The surface that this binder covers is a shallow patch where two helices of the target meet several loops. The target is the chemotaxis response regulator protein-glutamate methylesterase from Burkholderiales, and the binder is a 64-residue minibinder that lays two helices across the patch. Hydrophobic side chains line the middle of the patch, and charged and polar groups surround them.

Target sequence: MGFRAYIVEDSVTIRDNLKEALKELADVEALGEADTEQEGKDWLLSHAEQWDIAIVDLFLREGSGLNVLEACRRRRPQQKMVVLSNHATREIRWRCAQLGADAVFDKSTEIDALMTWCRREQQRRATAGGVTEPGGAGARSGLH

Starting binder sequence: PSKKERKQAMIKKSRRQLKRLRKDLKEYKIMARISDDAEYYEYQVEKAESDIKFLLRLIKRLKQ

The predicted pose of the binder on its target:
């Protein structure tokens, strides 16, 4: 059984291709999509036990992905917030980490790293079996 | 369909999208210079460039 993802991204092109790529390359199933900050926040918060990974673009036509990160800062340890952005500078990565992102990936160079990260996270959860850290959201880079 | 056939279909779809996006990008760049709504067209330029970069990387990954 693969992971369940939710995608916050206003590009129909990116959403469609990312959904197919996640399924084909990482065995991740998209539960749904939002194209605005508010829709993304509302869905992620009201379905907190139904998603494993949220993949969030920072630059949305309506709102900001940074606000989606902030709204979901306090979450279950098994819920992962991942940023996929064209503007993954050092400063942006640091700011995303401060807002509780588990990983940040550059759209133009790090699609492989995103897929690898998703597969590794699935494997980690399958072998861990129930190890849960109390109350924590940790910022981390999924890059190696 | 086989895994190879699924990947080839995804590549074909992405190439069609690239062709359309490159045409749109050219038009948005022109409009960003001449339109009263330069901010709108600058946003469309950035979005199209983002989409193009994503699709190019995805195609590369799918060919591996």
């Amino acid at each position: 059984m693969g992971f369940r993802a939710y995608i916050v991204e206003d590009s129909v092109t990116i959403r469609d291709n990312l959904k197919e790529a996640l399924k084909e390359l990482a065995d991740v199933e998209a539960l749904g999509e939002a194209d605005t900050e508010q829709e993304g926040k509302d869905w992620l918060l009201s379905h907190a036990e139904q998603w494993d990974i949220a993949i969030v673009d920072l630059f949305l036509r309506e709102g900001s992905g940074l606000n989606v990160l902030e709204a979901c800062r306090r979450r279950r340890p098994q819920q992962k917030m991942v940023v996929l952005s064209n503007h993954a500078t050092r400063e942006i990565r640091w700011r995303c980490a401060q807002l509780g992102a588990d990983a940040v990936f550059d759209k133009s160079t790090e699609i492989d790293a995103l897929m690898t990260w998703c597969r590794r996270e699935q494997q980690r959860r399958a072998t861990a079996g129930g190890v849960t850290e109390p109350g924590g959201a940790g910022a981390r880079s999924g890059l190696h | 369909p086989s895994k190879k056939e699924r990947k080839q279909a995804m590549i074909k779809k992405s190439r069609r999208q690239l062709k359309r996006l490159r045409k749109d990008l050219k038009e948005y760049k022109i409009m960003a210079r001449i339109s009263d709504d330069a901010e709108y067209y600058e946003y469309q330029v950035e979005k199209a460039e983002s989409d193009i970069k994503f699709l190019l990387r995805l195609i590369k990954r799918l060919k591996q």

The target's I14, L18 and I111 form the greasy center, with N17 beside them. Acidic E20, E24 and D112 lie toward one side, while D10, S11 and R61 lie toward the other. In the starting design, binder F54 packs on I14, L18 and I111, and L58 packs on N17. Around them, binder R6 and K13 pair with E24 and E20, K47 with D10, and R57 and R61 with D112. Binder Y43 hydrogen-bonds to D10 and packs on the target's R61.

Every effect reported here rests on a structure prediction model's interface score. Structures and outcomes alike are computed, not measured, and whether any design really binds is unknown. The starting design is the first baseline, and a variant replaces it only when the text says so.

### Variant 1: position 17

The mutation is Q to R at position 17, on the binder's first helix. It is predicted to strongly destabilize the complex, so the baseline stays. Q17 hydrogen-bonds to the target's N17. R17 keeps that bond, packs on N17 and adds a salt bridge with D16, while binder L58 gains packing on A21. The contacts therefore look richer, not poorer, and they do not explain the result.

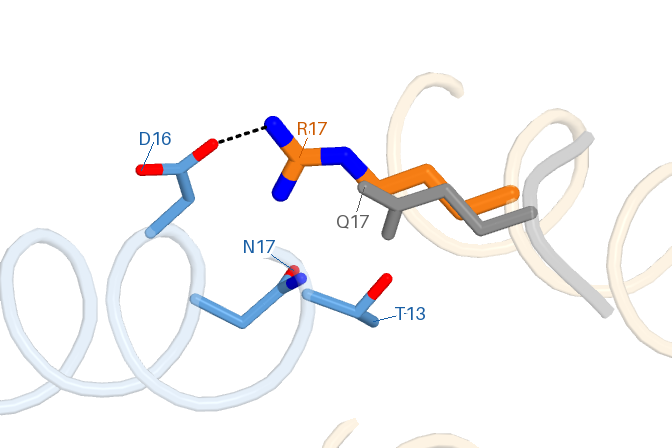
Q17R, with the old side chain in gray, the new one in orange and target residues T13, D16 and N17 in blue. The close-ups each come from a single predicted structure, whose polar contacts are dashed; the discussion ignores those that don't recur across predictions.

### Variant 2: positions 43, 47 and 51

Three mutations on the second helix are combined: Y to F at position 43, K to R at position 47 and D to N at position 51. Together they are predicted to destabilize the complex, and the baseline is kept. Y43 loses its hydrogen bond to D10 and its packing on the target's R61, and F43 finds no lasting partner. R47 preserves the salt bridge with D10. N51 still packs on I14 but no longer hydrogen-bonds to S11. The lost polar contacts at 43 and 51 may both contribute; the variant cannot separate them.

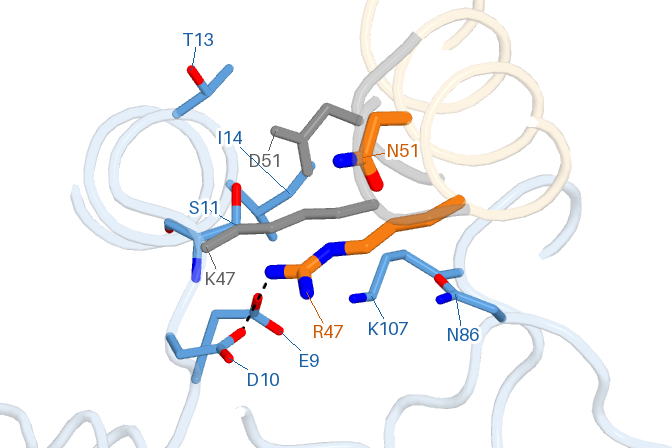
K47R and D51N beside target residues D10, S11 and I14.

### Variant 3: positions 47 and 58

Here K to R at position 47 is paired with L to F at position 58. The pair is predicted to destabilize the complex strongly, leaving the baseline in place. R47 holds the salt bridge with D10 and also packs on S11. F58 packs on N17, as L58 does, and reaches A21 as well. Elsewhere, binder M10 loses A21, L55 loses N17 and R57 loses S108. One inference is that the larger phenylalanine ring disturbs its neighbors, though the two mutations are not tested apart.

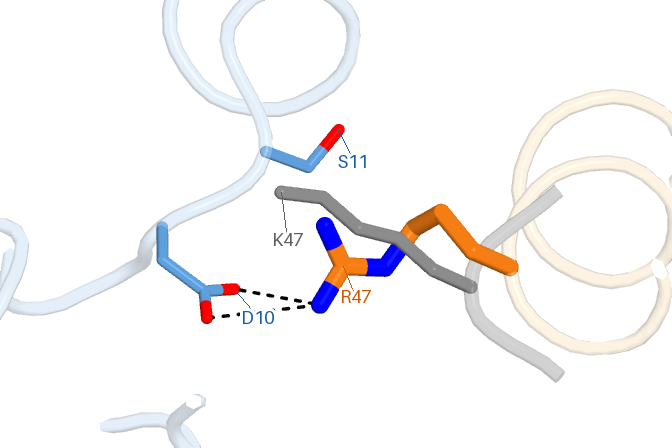
K47R beside target residues D10 and S11.

### Variant 4: positions 51 and 53

The mutations are D to E at position 51 and K to G at position 53. This variant is predicted to stabilize the complex, and it becomes the new baseline. D51 hydrogen-bonds to S11 and packs on I14; E51 does both and adds packing on S11 and T13. K53 packs on S108, whereas G53, with no side chain, makes only marginal contact with K107 and S108. Binder S14 loses its hydrogen bond to N17, and K47 its salt bridge with D10. The longer acid at 51 plausibly helps by reaching more of the surface, but its share of the gain is not isolated.

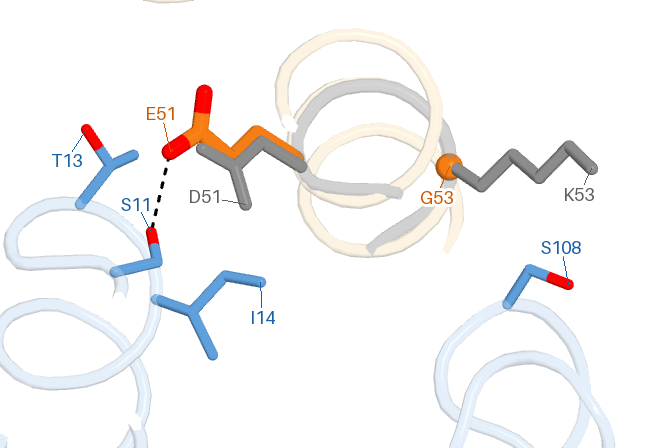
D51E and K53G beside target residues S11, T13, I14 and S108.

### Variant 5: position 58

A single mutation, L to Y at position 58, is tried. A strong destabilization of the complex is predicted, and the baseline does not change. L58 packs only on N17. Y58 packs on N17 and A21 and hydrogen-bonds to E20, yet binder K3 loses its hydrogen bond and salt bridge with E24, and M10 loses A21. Tyrosine is bulkier and more polar than leucine, so the likely inference is that its new contacts come at its neighbors' expense.

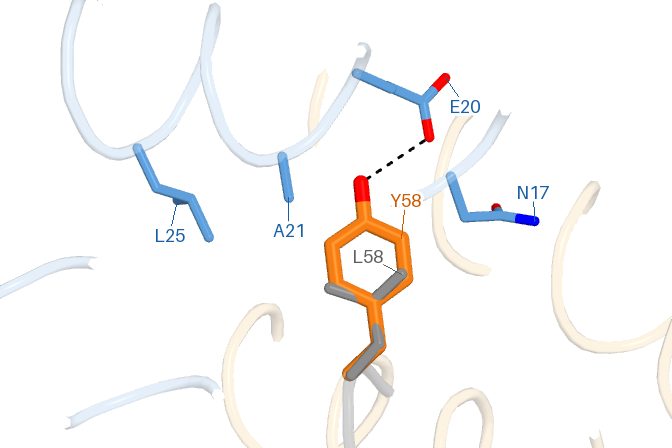
L58Y beside target residues N17, E20, A21 and L25.

### Variant 6: position 57

R to D at position 57 reverses the charge of a side chain on the second helix. The change is predicted to stabilize the complex, and the variant becomes the baseline. R57 packs on S108, T109 and I111 and forms a salt bridge with D112. D57 keeps the packing, gives up the salt bridge, and hydrogen-bonds to the backbone of E110 and I111. Binder F54 also gains packing on K107. The new backbone hydrogen bonds probably outweigh the lost charge pair.

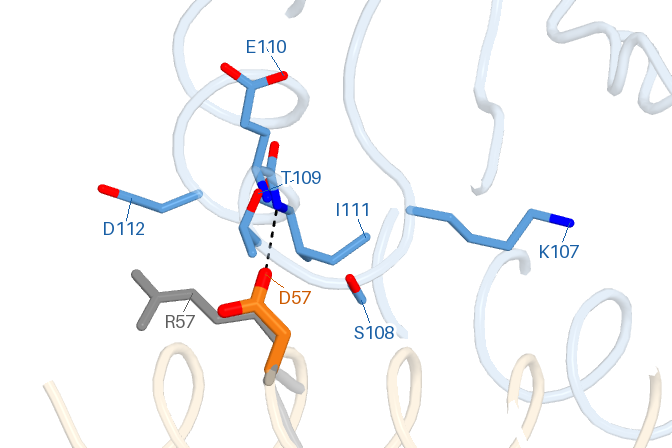
R57D beside target residues K107, S108, T109, E110, I111 and D112.

### Variant 7: positions 17, 43 and 58

Three mutations arrive together: Q to L at position 17, Y to L at position 43 and L to Q at position 58. The combination is predicted to strongly destabilize the complex, so the baseline stands. In that baseline, Q17 hydrogen-bonds to N17, Y43 hydrogen-bonds to D10 and packs on the target's R61, and L58 packs on N17. The model cannot place the variant reliably, so no new contacts can be read. The swaps trade polar side chains for greasy ones at 17 and 43 and do the reverse at 58, which may suit none of the three, but the blame cannot be divided.

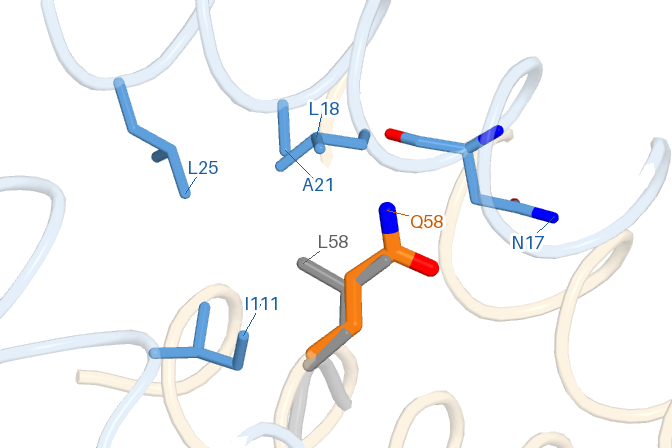
L58Q, laid onto the earlier design's pose, beside target residues N17, L18, A21, L25 and I111.

### Variant 8: position 3

K to M at position 3 removes a positive charge near the start of the first helix. The complex is predicted to be about as stable as before, and the baseline is retained. K3 forms a salt bridge with E24 and hydrogen-bonds to its backbone; M3 makes only slight contact with E24. Since binder R6 also pairs with E24 in the starting design, K3's charge may be partly redundant.

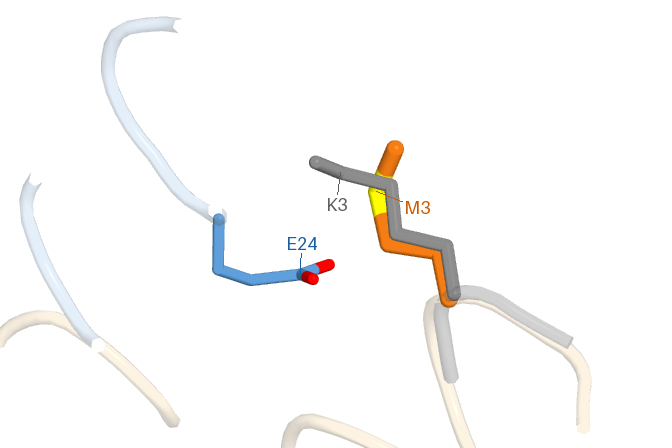
K3M beside target residue E24.

### Variant 9: position 54

F to I at position 54 alters the side chain at the middle of the interface. It is predicted to strongly destabilize the complex, and the baseline holds. F54 packs on I14, N17, L18, K107 and I111; I54 keeps I14, K107 and I111 but loses N17 and L18. Binder K47 gains salt bridges with the target's E9, D10 and D57, while K3 loses its salt bridge with E24, D57 of the binder loses S108 and L58 loses N17. Isoleucine is greasy but smaller than phenylalanine, so it probably fills the center less well.

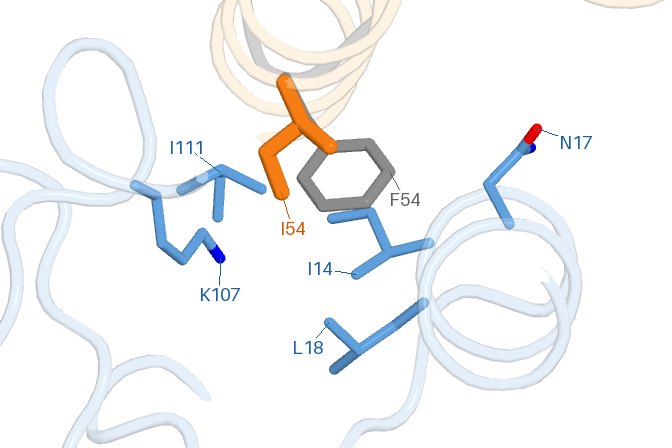
F54I beside target residues I14, N17, L18, K107 and I111.

### Variant 10: positions 28, 44 and 55

The mutations are Y to N at position 28, Q to E at position 44 and L to N at position 55. As a set they are predicted to stabilize the complex, and this variant becomes the baseline. Position 28 has no steady target contact before or after. Q44 has none either, but E44 forms a salt bridge with the target's R61. L55 packs on T13 and N17, while N55 hydrogen-bonds to N17 instead. Binder R20 gains a hydrogen bond to T13, and Y43 gains packing on D10 and L60. The opposite charges of E44 and R61 offer a plausible reason, but no single mutation can claim the gain.

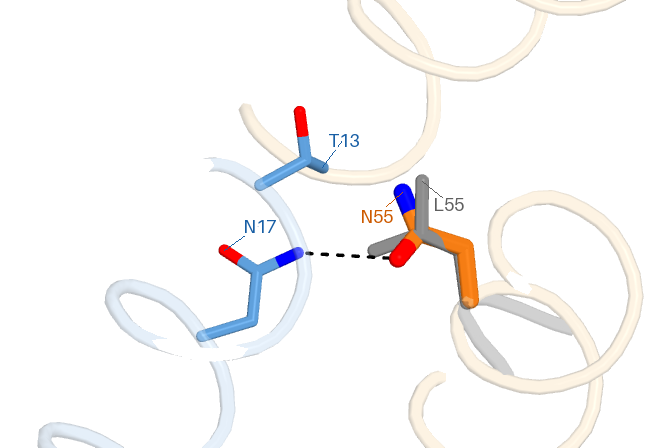
L55N beside target residues T13 and N17.

### Variant 11: position 43

Y to R at position 43 is tested alone. This mutation is predicted to destabilize the complex, and the baseline remains. Y43 hydrogen-bonds to D10 and to the backbone of F59 and R61, and packs on D10, L60 and R61. R43 settles on nothing. Binder Y40 also loses its packing on R61, E46 its hydrogen bond to H87 and S50 its hydrogen bond to K107. Repulsion between R43 and the target's like-charged R61 may contribute.

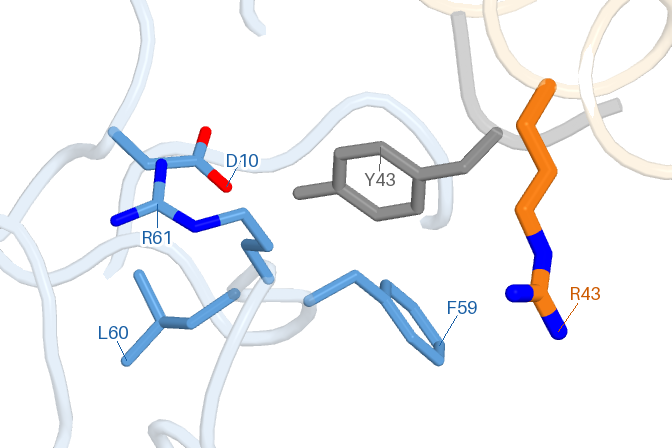
Y43R beside target residues D10, F59, L60 and R61.

### Variant 12: position 57

At position 57, D to F replaces a small acid with a large aromatic ring. The complex is predicted to be destabilized, so the baseline is unchanged. F57 packs on S108, T109 and I111, as D57 does, and adds D112. It loses the hydrogen bonds to the backbone of E110 and I111, which a phenylalanine side chain cannot make; that loss is the likely cause. Binder E46 also loses H87, and L58 loses I111.

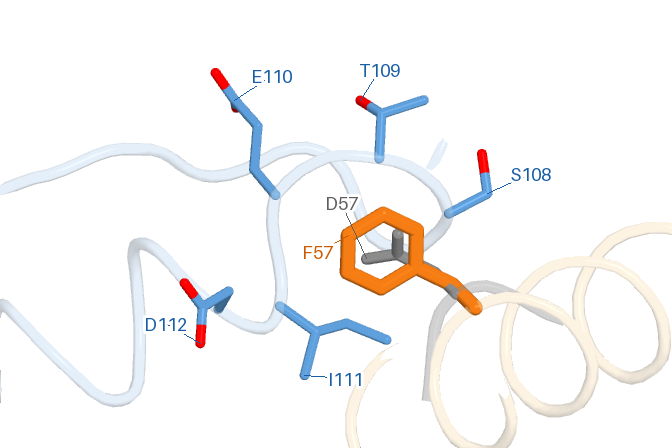
D57F beside target residues S108, T109, E110, I111 and D112.

### Variant 13: positions 46, 54 and 55

This variant joins E to H at position 46, F to Y at position 54 and N to Y at position 55. Strong destabilization of the complex is predicted, and the baseline is kept. E46 packs on F59 and hydrogen-bonds to H87, but H46 only grazes N86. Y54 loses L18 and K107 from its packing while gaining hydrogen bonds to N17 and the backbone of L18. Y55 packs on I14 and N17 in place of N55's hydrogen bond to N17. Binder K3 loses E24, and Q17 loses N17. The added bulk and polarity may fit poorly, but the three effects cannot be untangled.

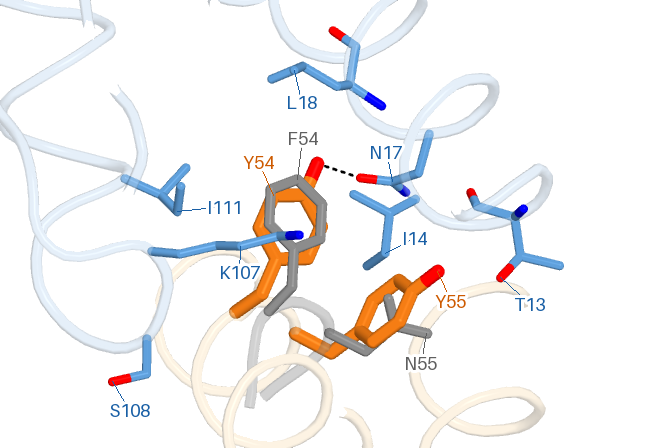
F54Y and N55Y beside target residues that include I14, N17, L18 and I111.

### Variant 14: positions 3 and 43

K to Q at position 3 is combined with Y to G at position 43. The pair is predicted to destabilize the complex, and the baseline persists. Q3 still hydrogen-bonds to E24 but loses the salt bridge. G43 has no side chain, so every contact Y43 makes with D10, F59, L60 and R61 disappears. Binder R20, Y40 and E46 also lose their contacts with T13, R61 and H87. The emptied position 43 is the likelier cause, though this variant does not isolate it.

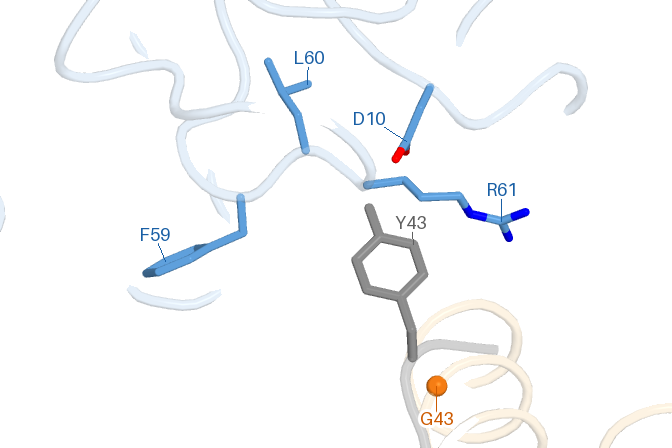
Y43G beside target residues D10, F59, L60 and R61.

### Variant 15: position 58

L to I at position 58 changes the shape of the side chain but not its greasy character. Even so, it is predicted to destabilize the complex, and the baseline stays. L58 packs on N17 and I111; I58 keeps only I111, and binder E46 loses its hydrogen bond to H87. Isoleucine's different branching probably suits this spot less well.

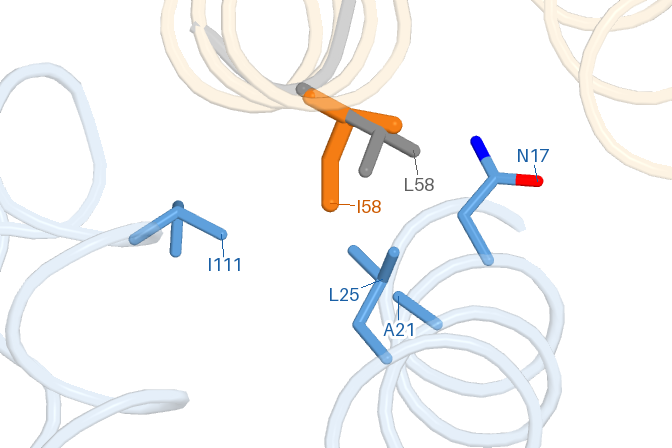
L58I beside target residues N17, A21, L25 and I111.

### Variant 16: positions 10 and 54

The mutations are M to E at position 10 and F to W at position 54. Together they are predicted to strongly destabilize the complex, and the baseline is not replaced. M10 packs on E20, A21 and E24, and F54 on the central cluster. The variant has no reliable modelled placement, so its contacts cannot be compared. An acid at 10 would face the acidic E20 and E24, a plausible source of repulsion, but the effect of W54 remains unseparated.

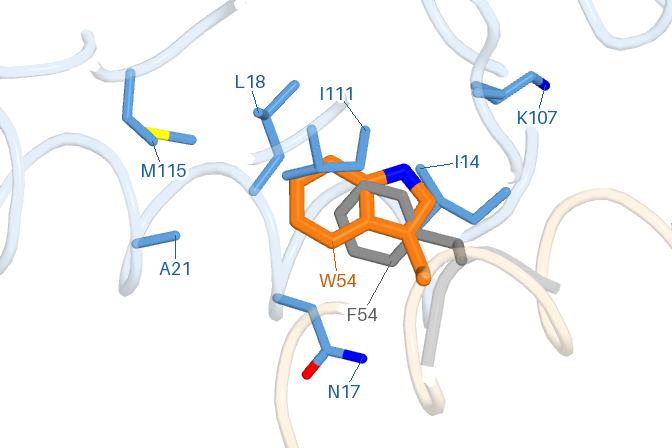
F54W beside target residues that include I14, N17, L18, K107 and I111.

### Variant 17: positions 3, 14 and 53

The three mutations are K to R at position 3, S to Y at position 14 and G to W at position 53. The complex is predicted to be neither stabilized nor destabilized appreciably, so the baseline is retained. R3 keeps the salt bridge with E24. Y14 packs on N17 and hydrogen-bonds to E20, where S14 makes little contact, and W53 packs on S108. Against this, binder M10 loses A21, E46 loses H87 and S50 loses K107. Gains and losses may roughly cancel.

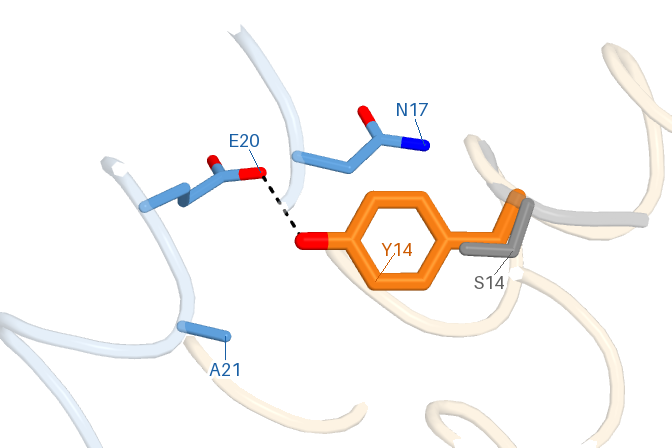
S14Y beside target residues N17, E20 and A21.

### The final design

The best design is the baseline set by variant 10. It carries Y28N, Q44E, D51E, K53G, L55N and R57D, and is predicted to stabilize the complex strongly relative to the starting design.

Final binder sequence: PSKKERKQAMIKKSRRQLKRLRKDLKENKIMARISDDAEYYEYEVEKAESEIGFNLDLIKRLKQ

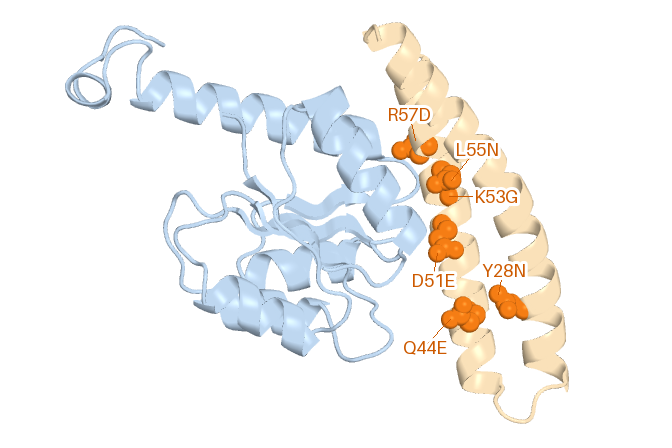
The whole final complex, with the target in pale blue, the binder in pale orange and the side chains that differ from the start as orange spheres.

### What this target wants from a binder

The predictions favor a greasy center of precise shape. Position 54 wants phenylalanine over I14, L18 and I111: isoleucine alone does badly, and tyrosine and tryptophan fare no better within combinations. Position 58 wants leucine, since tyrosine and isoleucine each lose ground alone, as do phenylalanine and glutamine in company.

Around that center, the side chains need to match particular polar groups. Position 57 favors aspartate, which hydrogen-bonds to the backbone of E110 and I111, over arginine or phenylalanine. Position 43 favors tyrosine, beside D10 and the target's R61; arginine fails alone, and every combination that removes the tyrosine also loses. Glutamate at 51, near S11 and T13, and at 44, opposite the target's R61, appears in improved designs, but only alongside other mutations. At 17, glutamine is preferred to arginine for reasons the contacts do not show.

Position 3 is more forgiving, since losing its charge changes little. The main things to avoid are bulk or polarity at 58, a smaller side chain at 54, and positive charge at 43. Extra contacts are not a reliable guide either: R17 and Y58 both gain some, and both are predicted to weaken the complex.